# Side-chain replacements in a minibinder against a Virgibacillus integrase

The target is an integrase from Virgibacillus, possibly just one domain of it, and the binder is a helical protein of 72 residues.

Target sequence: MYIEKTKSKGVYYLYLRKYDGRIRYGTKKRTLYAFGRLEKARNNLIEWKNDISKLPEDLKKHGCTRDDLEKWISQTHSKPAGFQNNPLVHM

Starting design: SVSVEEIANMSTTELEELRRRNPRLFRRASRRFLREALAARRRDPEYFKHVKEYLGAGGFDVEEELAEIEAS

The two are predicted to dock like this:
Amino acid sequence: MYIEKTKSKGVYYLYLRKYDGRIRYGTKKRTLYAFGRLEKARNNLIEWKNDISKLPEDLKKHGCTRDDLEKWISQTHSKPAGFQNNPLVHM
Amino acid sequence: SVSVEEIANMSTTELEELRRRNPRLFRRASRRFLREALAARRRDPEYFKHVKEYLGAGGFDVEEELAEIEAS
Repeated sequence: MYIEKTKSKGVYYLYLRKYDGRIRYGTKKRTLYAFGRLEKARNNLIEWKNDISKLPEDLKKHGCTRDDLEKWISQTHSKPAGFQNNPLVHM
Repeated sequence: SVSVEEIANMSTTELEELRRRNPRLFRRASRRFLREALAARRRDPEYFKHVKEYLGAGGFDVEEELAEIEAS
């Protein structure tokens, strides 16, 4: 279970994803939760870390912990891995 | 009504709540968003992939809608 930043039309979005098996030349990804735009997502992650009772049920059911939230907040400040606007990079 | 920008900024929780409260509005807004992304797929195929995954996470039947578009 991991987060991924995706750039679309100049806007970054945050997703919670899971590897869902293997395909011939890679791994199949499954989206577990869409946080929305990166700024909104970061603010919500901080709020939930500070008050775990506000964590959405859709995230609780995946076993999301306060330690996960802290890790994910830190990751939202990192450079995105790869660029989604270049098809050759998408490989 | 819900604009494409408004739905594009919703989390999975918000999408599911919209679907529960107003399934017709949810389907209509999701359909509009998917069709925008479909129209742009040659210029921005990653945007189209993103929108499919995003709407699917909120419970929209993307494959059914794409089949309806192709049939029309």

All structures and outcomes described here are model predictions, not experimental results.

The starting design meets the target in two regions. Binder residues 9 to 16, where helix 1 turns into helix 2, lie against the target strand from Y33 to R37 and reach the target's K40 and D58. On binder helix 4, Y47, H50, E53 and Y54 cover a surface that includes the target's S8, Y13, Y15 and R17.

Each design is compared with the parent sequence, meaning the best design up to that point. Replacements carry forward only when they improve on it.

## T12M

Binder T12, in helix 2, rests against target Y33 and hydrogen-bonds to the backbone of target A34 through both its side chain and its backbone. Is T12M expected to enhance or reduce affinity?

Prediction: It is expected to reduce affinity. The binder can no longer be placed reliably on the target. Methionine has no hydroxyl, so losing the side-chain bond to A34 is a likely cause.

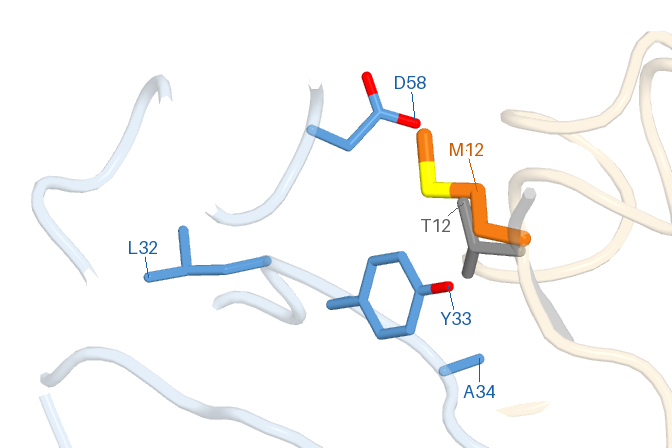
T12M beside target Y33 and A34, with the old side chain in gray, the new one in orange and target residues in blue. Throughout, dashed lines are the polar contacts of just the one model drawn; only those that persist from model to model count as bonds in the text.

## Y47R and H50D

In binder helix 4, Y47 lies against target S8 and K9, while H50 touches target S8, Y13 and Y15 and hydrogen-bonds to Y15. Is complex formation favoured or disfavoured by Y47R with H50D?

Prediction: Disfavoured. No dependable binding arrangement emerges. Exchanging both rings for charged groups may disturb the packing, but neither replacement can be blamed individually.

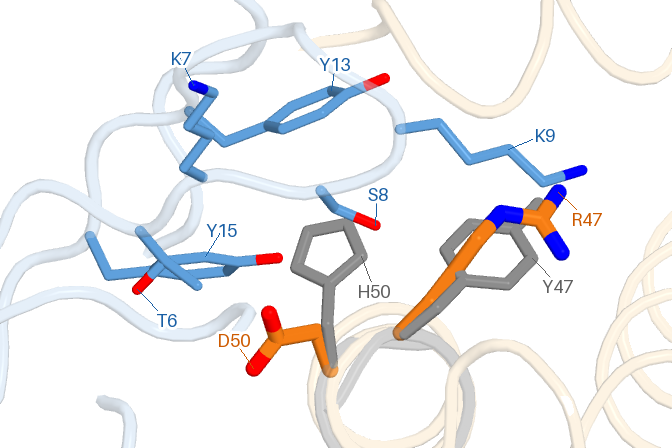
Y47R and H50D, overlaid on the parent's pose, near target S8, K9, Y13 and Y15.

## Y47R and Y54F

Binder Y47 contacts target S8 and K9, and Y54, further along helix 4, contacts target Y15 and A34. Is the design with Y47R and Y54F a poorer binder than the parent sequence?

Prediction: No, it is a better binder, and it becomes the parent sequence. The binder shifts position, leaving R47 without a stable partner and F54 against target A34. Binder H50 leaves target Y15, and binder S11 loses its packing with target Y33. These contacts do not explain the gain, which could come from either replacement or both.

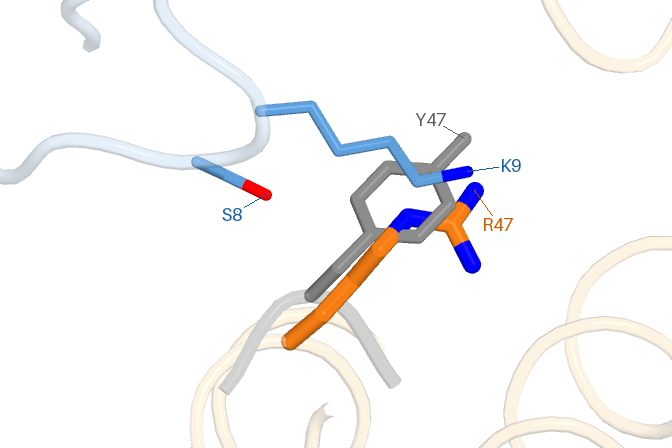
Y47R with target S8 and K9.

## N9G

In the shifted parent, binder N9, at the end of helix 1, only grazes target Y13, G36 and K40. If the N9G design were made, would it lose grip on the target?

Prediction: No, its grip would tighten, so G9 is carried forward. Its backbone hydrogen-bonds to target K40. Elsewhere, binder E36 gains a salt bridge to target K9, binder E53 bonds to target T31, and binder F54 meets target Y15. Glycine's small size and flexibility may let the binder settle more closely.

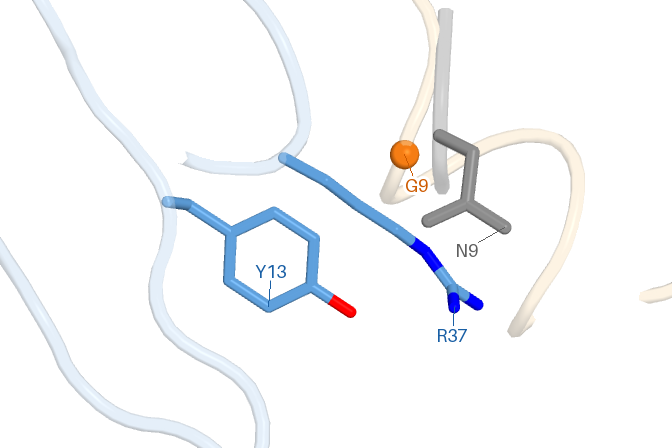
N9G with target Y13 and R37.

## T13H and E16H

In binder helix 2, T13 hydrogen-bonds to target Y33, and E16 sits near target D58, which is also negative. Do T13H and E16H together render the binder less effective?

Prediction: Yes, less effective. The histidines only brush Y33 and D58. Binder T12 gains contact with D58, but the bridge from binder E36 to target K9 disappears. The lost polar bonds may outweigh any relief of charge repulsion.

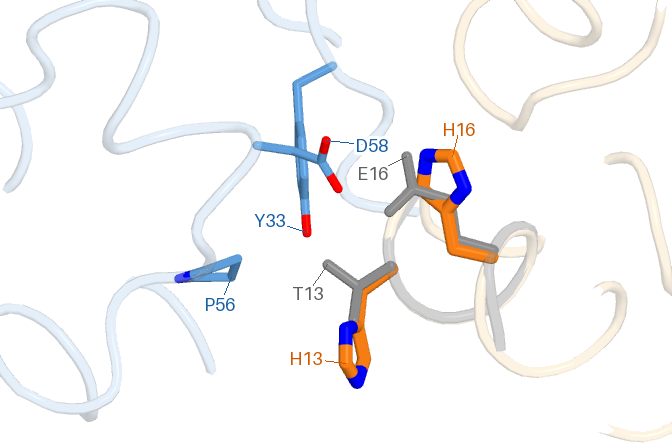
T13H and E16H with target Y33, P56 and D58.

## T13D

Here binder T13, the hydrogen-bond partner of target Y33, is replaced alone. Should T13D be expected to raise or lower affinity?

Prediction: It is expected to lower it. D13 keeps the hydrogen bond and lies against target Y33 and P56, but it brings another negative charge close to target D58. Repulsion probably costs more than the added packing returns.

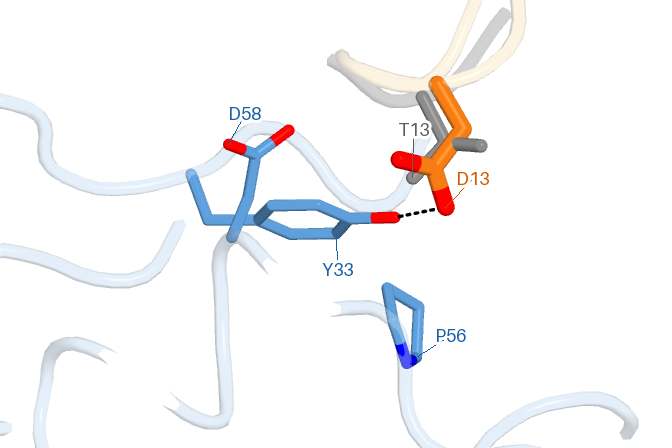
T13D with target Y33, P56 and D58.

## E5Q

Binder E5, in helix 1, makes only glancing contact with target K9. Does E5Q favour or disfavour formation of the complex?

Prediction: It disfavours it. Q5 finds no lasting partner on the target. Glutamine is similar in size to glutamate but neutral, which suggests that even a loose attraction to the lysine is useful.

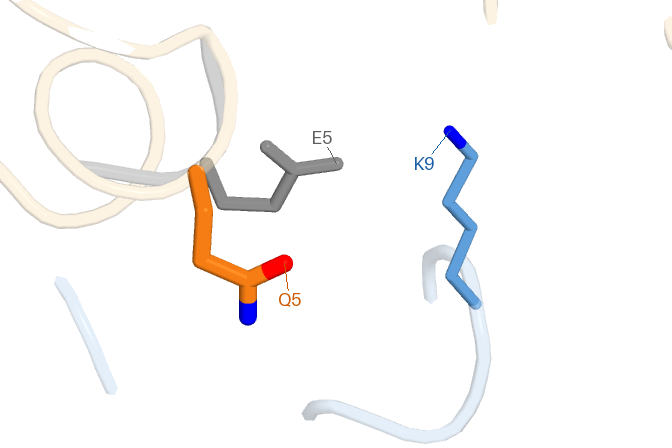
E5Q with target K9.

## S11I

Binder S11, in the loop between helices 1 and 2, nestles against target Y33 and F35. Is the S11I design a poorer binder than the parent sequence?

Prediction: Yes, a far poorer one. Its position on the target becomes uncertain. Isoleucine might seem suited to aromatic neighbours, but it may be too bulky here, and it also removes a hydroxyl.

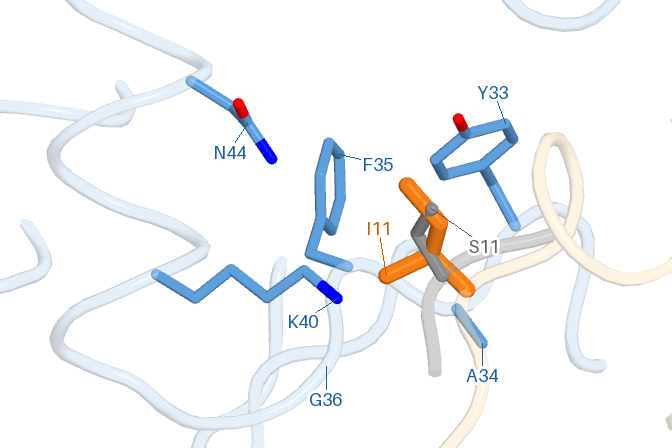
S11I with target Y33 to G36, K40 and N44.

## S11T

S11T keeps the hydroxyl of binder S11 and adds a methyl group at the site facing target Y33 and F35. Would this design lose grip on the target?

Prediction: No, its grip stays about the same, and the parent keeps serine. T11 touches the same rings, and binder A8 gains packing against target Y13. The site seems to tolerate a little more bulk in a small, polar side chain.

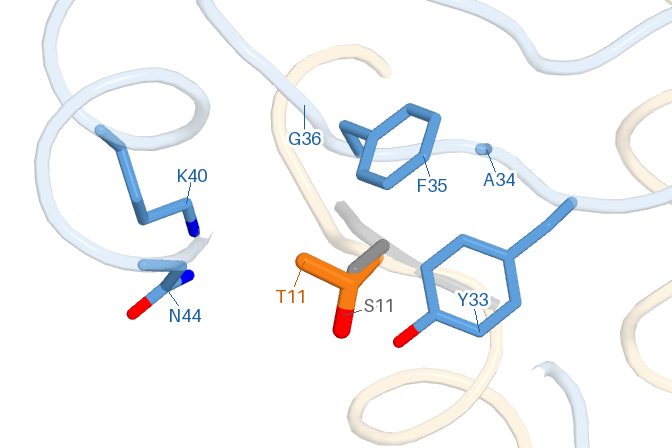
S11T with target Y33 to G36, K40 and N44.

## E53G and F54Y

In binder helix 4, E53 lies along target R30 and hydrogen-bonds to the backbone and side chain of target T31. Its neighbour F54 touches target Y15 and A34. Do E53G and F54Y make the binder less effective?

Prediction: Yes, much less effective. No well-defined complex emerges. Glycine cannot make the glutamate's bonds and may weaken the helix, although the restored tyrosine could also contribute.

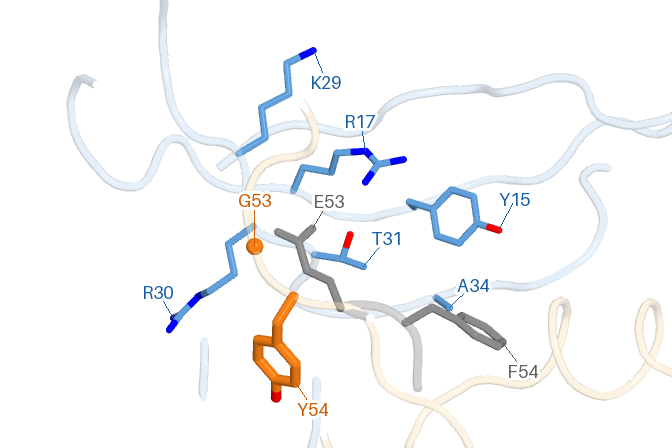
E53G and F54Y, overlaid on the parent's pose, near target Y15, R30, T31 and A34.

## A8V and E53Y

Binder A8, in helix 1, skims target Y13 and Y15, while binder E53 engages target R30 and T31. Is A8V with E53Y expected to enhance or reduce affinity?

Prediction: It is expected to reduce affinity greatly. The binding arrangement is too uncertain to show new contacts. A neutral ring may suit this basic patch less well than glutamate does, but the valine's effect cannot be separated out.

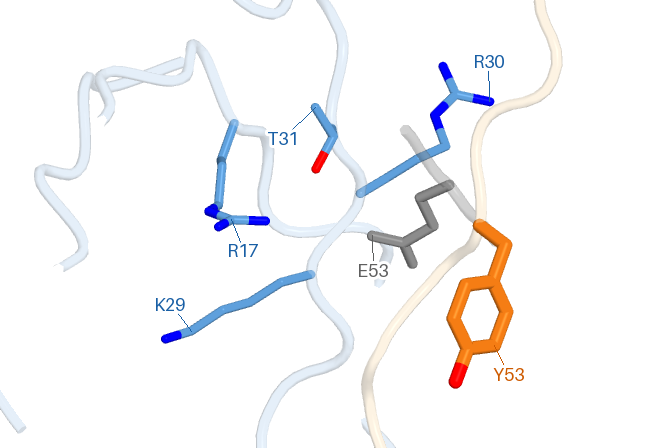
E53Y, overlaid on the parent's pose, near target R17, K29, R30 and T31.

## A8Y and T13W

Binder A8 sits at the edge of target Y13 and Y15, and binder T13 bonds to target Y33. Is complex formation favoured or disfavoured by A8Y with T13W?

Prediction: Strongly disfavoured. The binder has no reliable placement. Either large ring could crowd the target's tyrosines, and tryptophan also removes the hydroxyl that bonds to Y33.

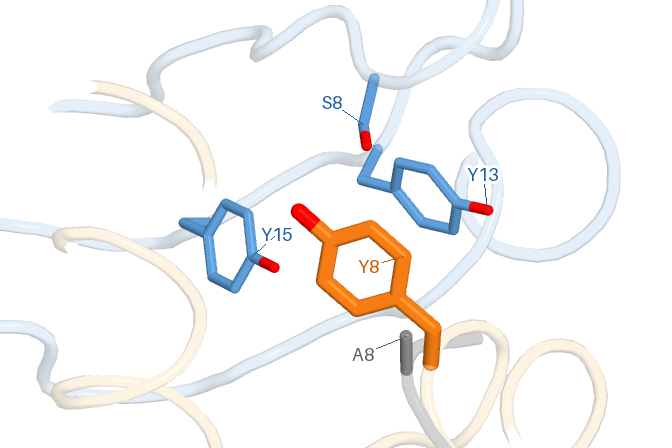
A8Y with target S8, Y13 and Y15.

## S11A and E53Q

Binder S11 rests on target Y33 and F35, and binder E53 meets target R30 and T31. Does the design with S11A and E53Q bind more poorly than the parent sequence?

Prediction: Yes, far more poorly. The modelled complex is not dependable. Neither replacement adds appreciable bulk, so the likely loss is the serine's hydroxyl, the glutamate's charge or both.

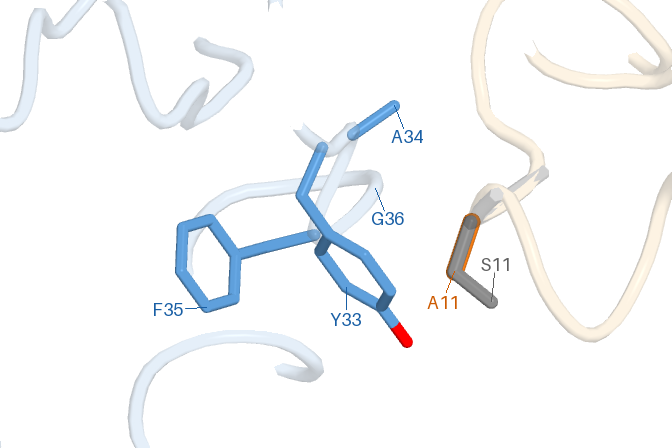
S11A with target Y33, A34, F35 and G36.

## A8W

Binder A8, in light contact with target Y13 and Y15, is now replaced alone. If the A8W design were made, would it lose grip?

Prediction: Yes, its grip would loosen. W8 presses against target Y13, but binder E36 loses its bridge to target K9, and binder F54 comes away from target Y15. The large ring may gain local contact by displacing other parts of the interface.

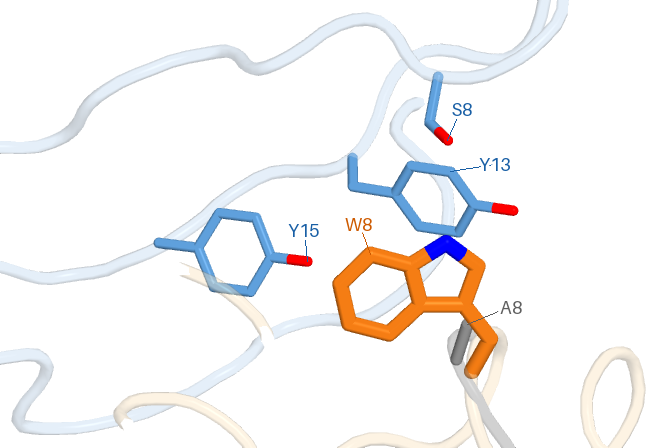
A8W with target S8, Y13 and Y15.

## E14S

Binder E14, in helix 2, forms a salt bridge with target K40. Does E14S render the binder less effective?

Prediction: Yes, less effective. S14 makes no persistent contact, and the backbone bond from binder G9 to K40 also goes. The glutamate probably both attracts the lysine and holds it within reach of that backbone.

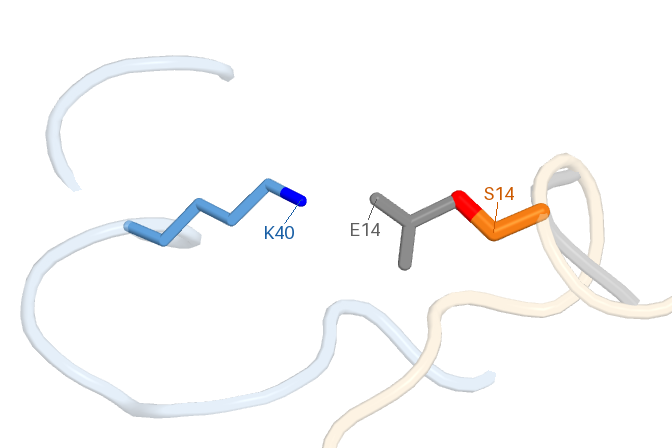
E14S with target K40.

## H50D

In the parent sequence, which carries G9, R47 and F54, binder H50 leans on target R17 and hydrogen-bonds to it. Is H50D expected to enhance or reduce affinity?

Prediction: It is expected to enhance affinity greatly, and this design becomes the parent sequence. D50 forms a salt bridge with R17 and touches target Y15. Binder R47 now lies against target S8 and Y13 and bonds to Y15, although binder F54 loses contact with Y15.

Charge pairing and the newly engaged R47 plausibly explain the gain. Y47R with H50D is disfavoured in the starting design, so the benefit appears to depend on G9, F54 or both.

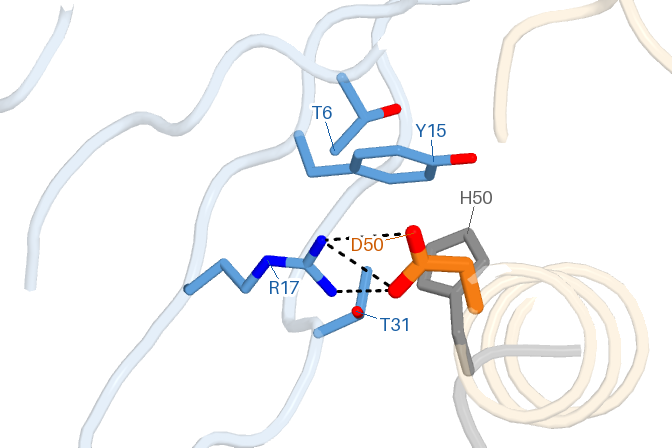
H50D with target T6, Y15, R17 and T31.

## A8M and M10F

Binder A8 just reaches target Y13, and M10, in the binder's loop, brushes target G36 and K40. Do A8M and M10F together favour or disfavour the complex?

Prediction: They disfavour it. M8 settles against Y13, while F10 only grazes target A34 and G36. Binder E5 replaces E36 as the salt-bridge partner of target K9, and binder R47 loses its contacts with target S8. As with A8W, bulk at position 8 may disturb nearby contacts, though M10F could share responsibility.

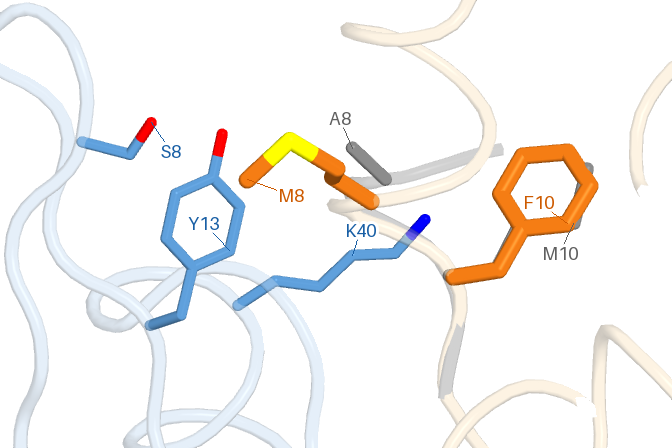
A8M and M10F with target S8, Y13 and K40.

## R47M

Binder R47 hydrogen-bonds to target S8 and Y15 and lies against target S8 and Y13. Is the R47M design a poorer binder than the parent sequence?

Prediction: Yes, a poorer binder. M47 holds no consistent contact, and binder E53 trades its packing and side-chain bond with target T31 for a salt bridge with target R30. Methionine is long but lacks arginine's hydrogen-bond donors, which probably secure this part of helix 4.

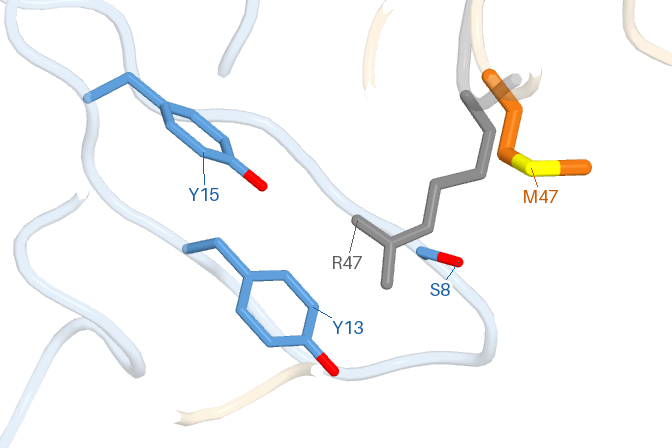
R47M with target S8, Y13 and Y15.

## T12L

Binder T12 still rests on target Y33 and bonds to the backbone of target A34. Would the T12L design lose grip on the target?

Prediction: Yes, its grip would loosen sharply. No trustworthy binding arrangement remains. Like methionine, leucine is larger than threonine and has no hydroxyl, which suggests that this strand edge needs a compact hydrogen-bonding partner.

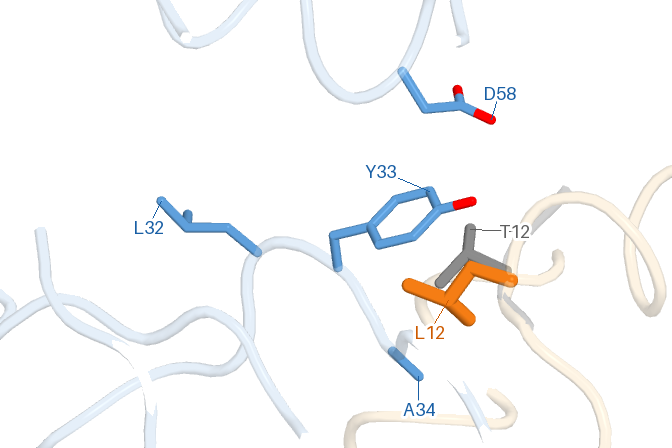
T12L, overlaid on the parent's pose, near target L32, Y33, A34 and D58.

## What this target wants from a binder

The best design carries N9G, Y47R, H50D and Y54F. It is predicted to bind far better than the starting design, with a confidently modelled interface.

Final sequence: SVSVEEIAGMSTTELEELRRRNPRLFRRASRRFLREALAARRRDPERFKDVKEFLGAGGFDVEEELAEIEAS

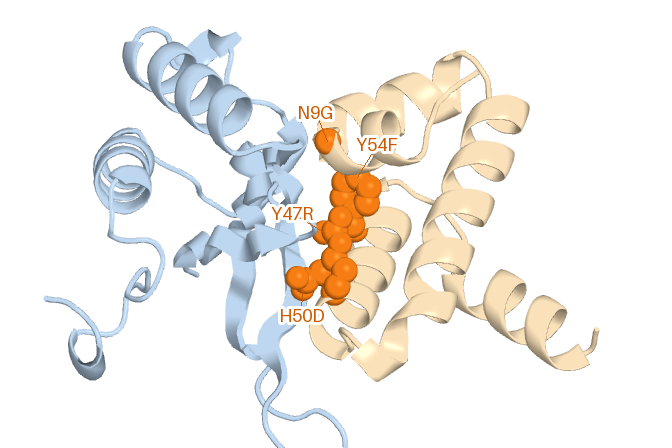
The whole final complex, with the target in pale blue, the binder in pale orange and side chains that differ from the start as orange spheres.

Along the target strand from Y33 to R37, the predictions favour small binder residues. G9 bonds through its backbone to target R37 and K40. Position 11 takes serine or threonine against target Y33 and F35, while binder T12 and T13 bond to target A34 and Y33 respectively. Binder E14 supplies a negative partner for K40.

On binder helix 4, the predictions favour arginine at 47 for hydrogen bonds to target S8 and Y15. They also favour aspartate at 50 and glutamate at 53, both paired with target R17, with E53 also engaging target R30 and T31. Binder F54 covers target A34, though positions 53 and 54 are never replaced alone. Binder K49 bonds to the backbone of target K29, and acidic binder residues at 5 and 36 appear to suit target K9.

The predictions argue against bulky side chains at binder positions 8, 11, 12 and 13, added negative charge beside target D58, and removal of the acids that face the target's basic residues. They also show that a replacement disfavoured in one combination can be favoured once the surrounding sequence changes.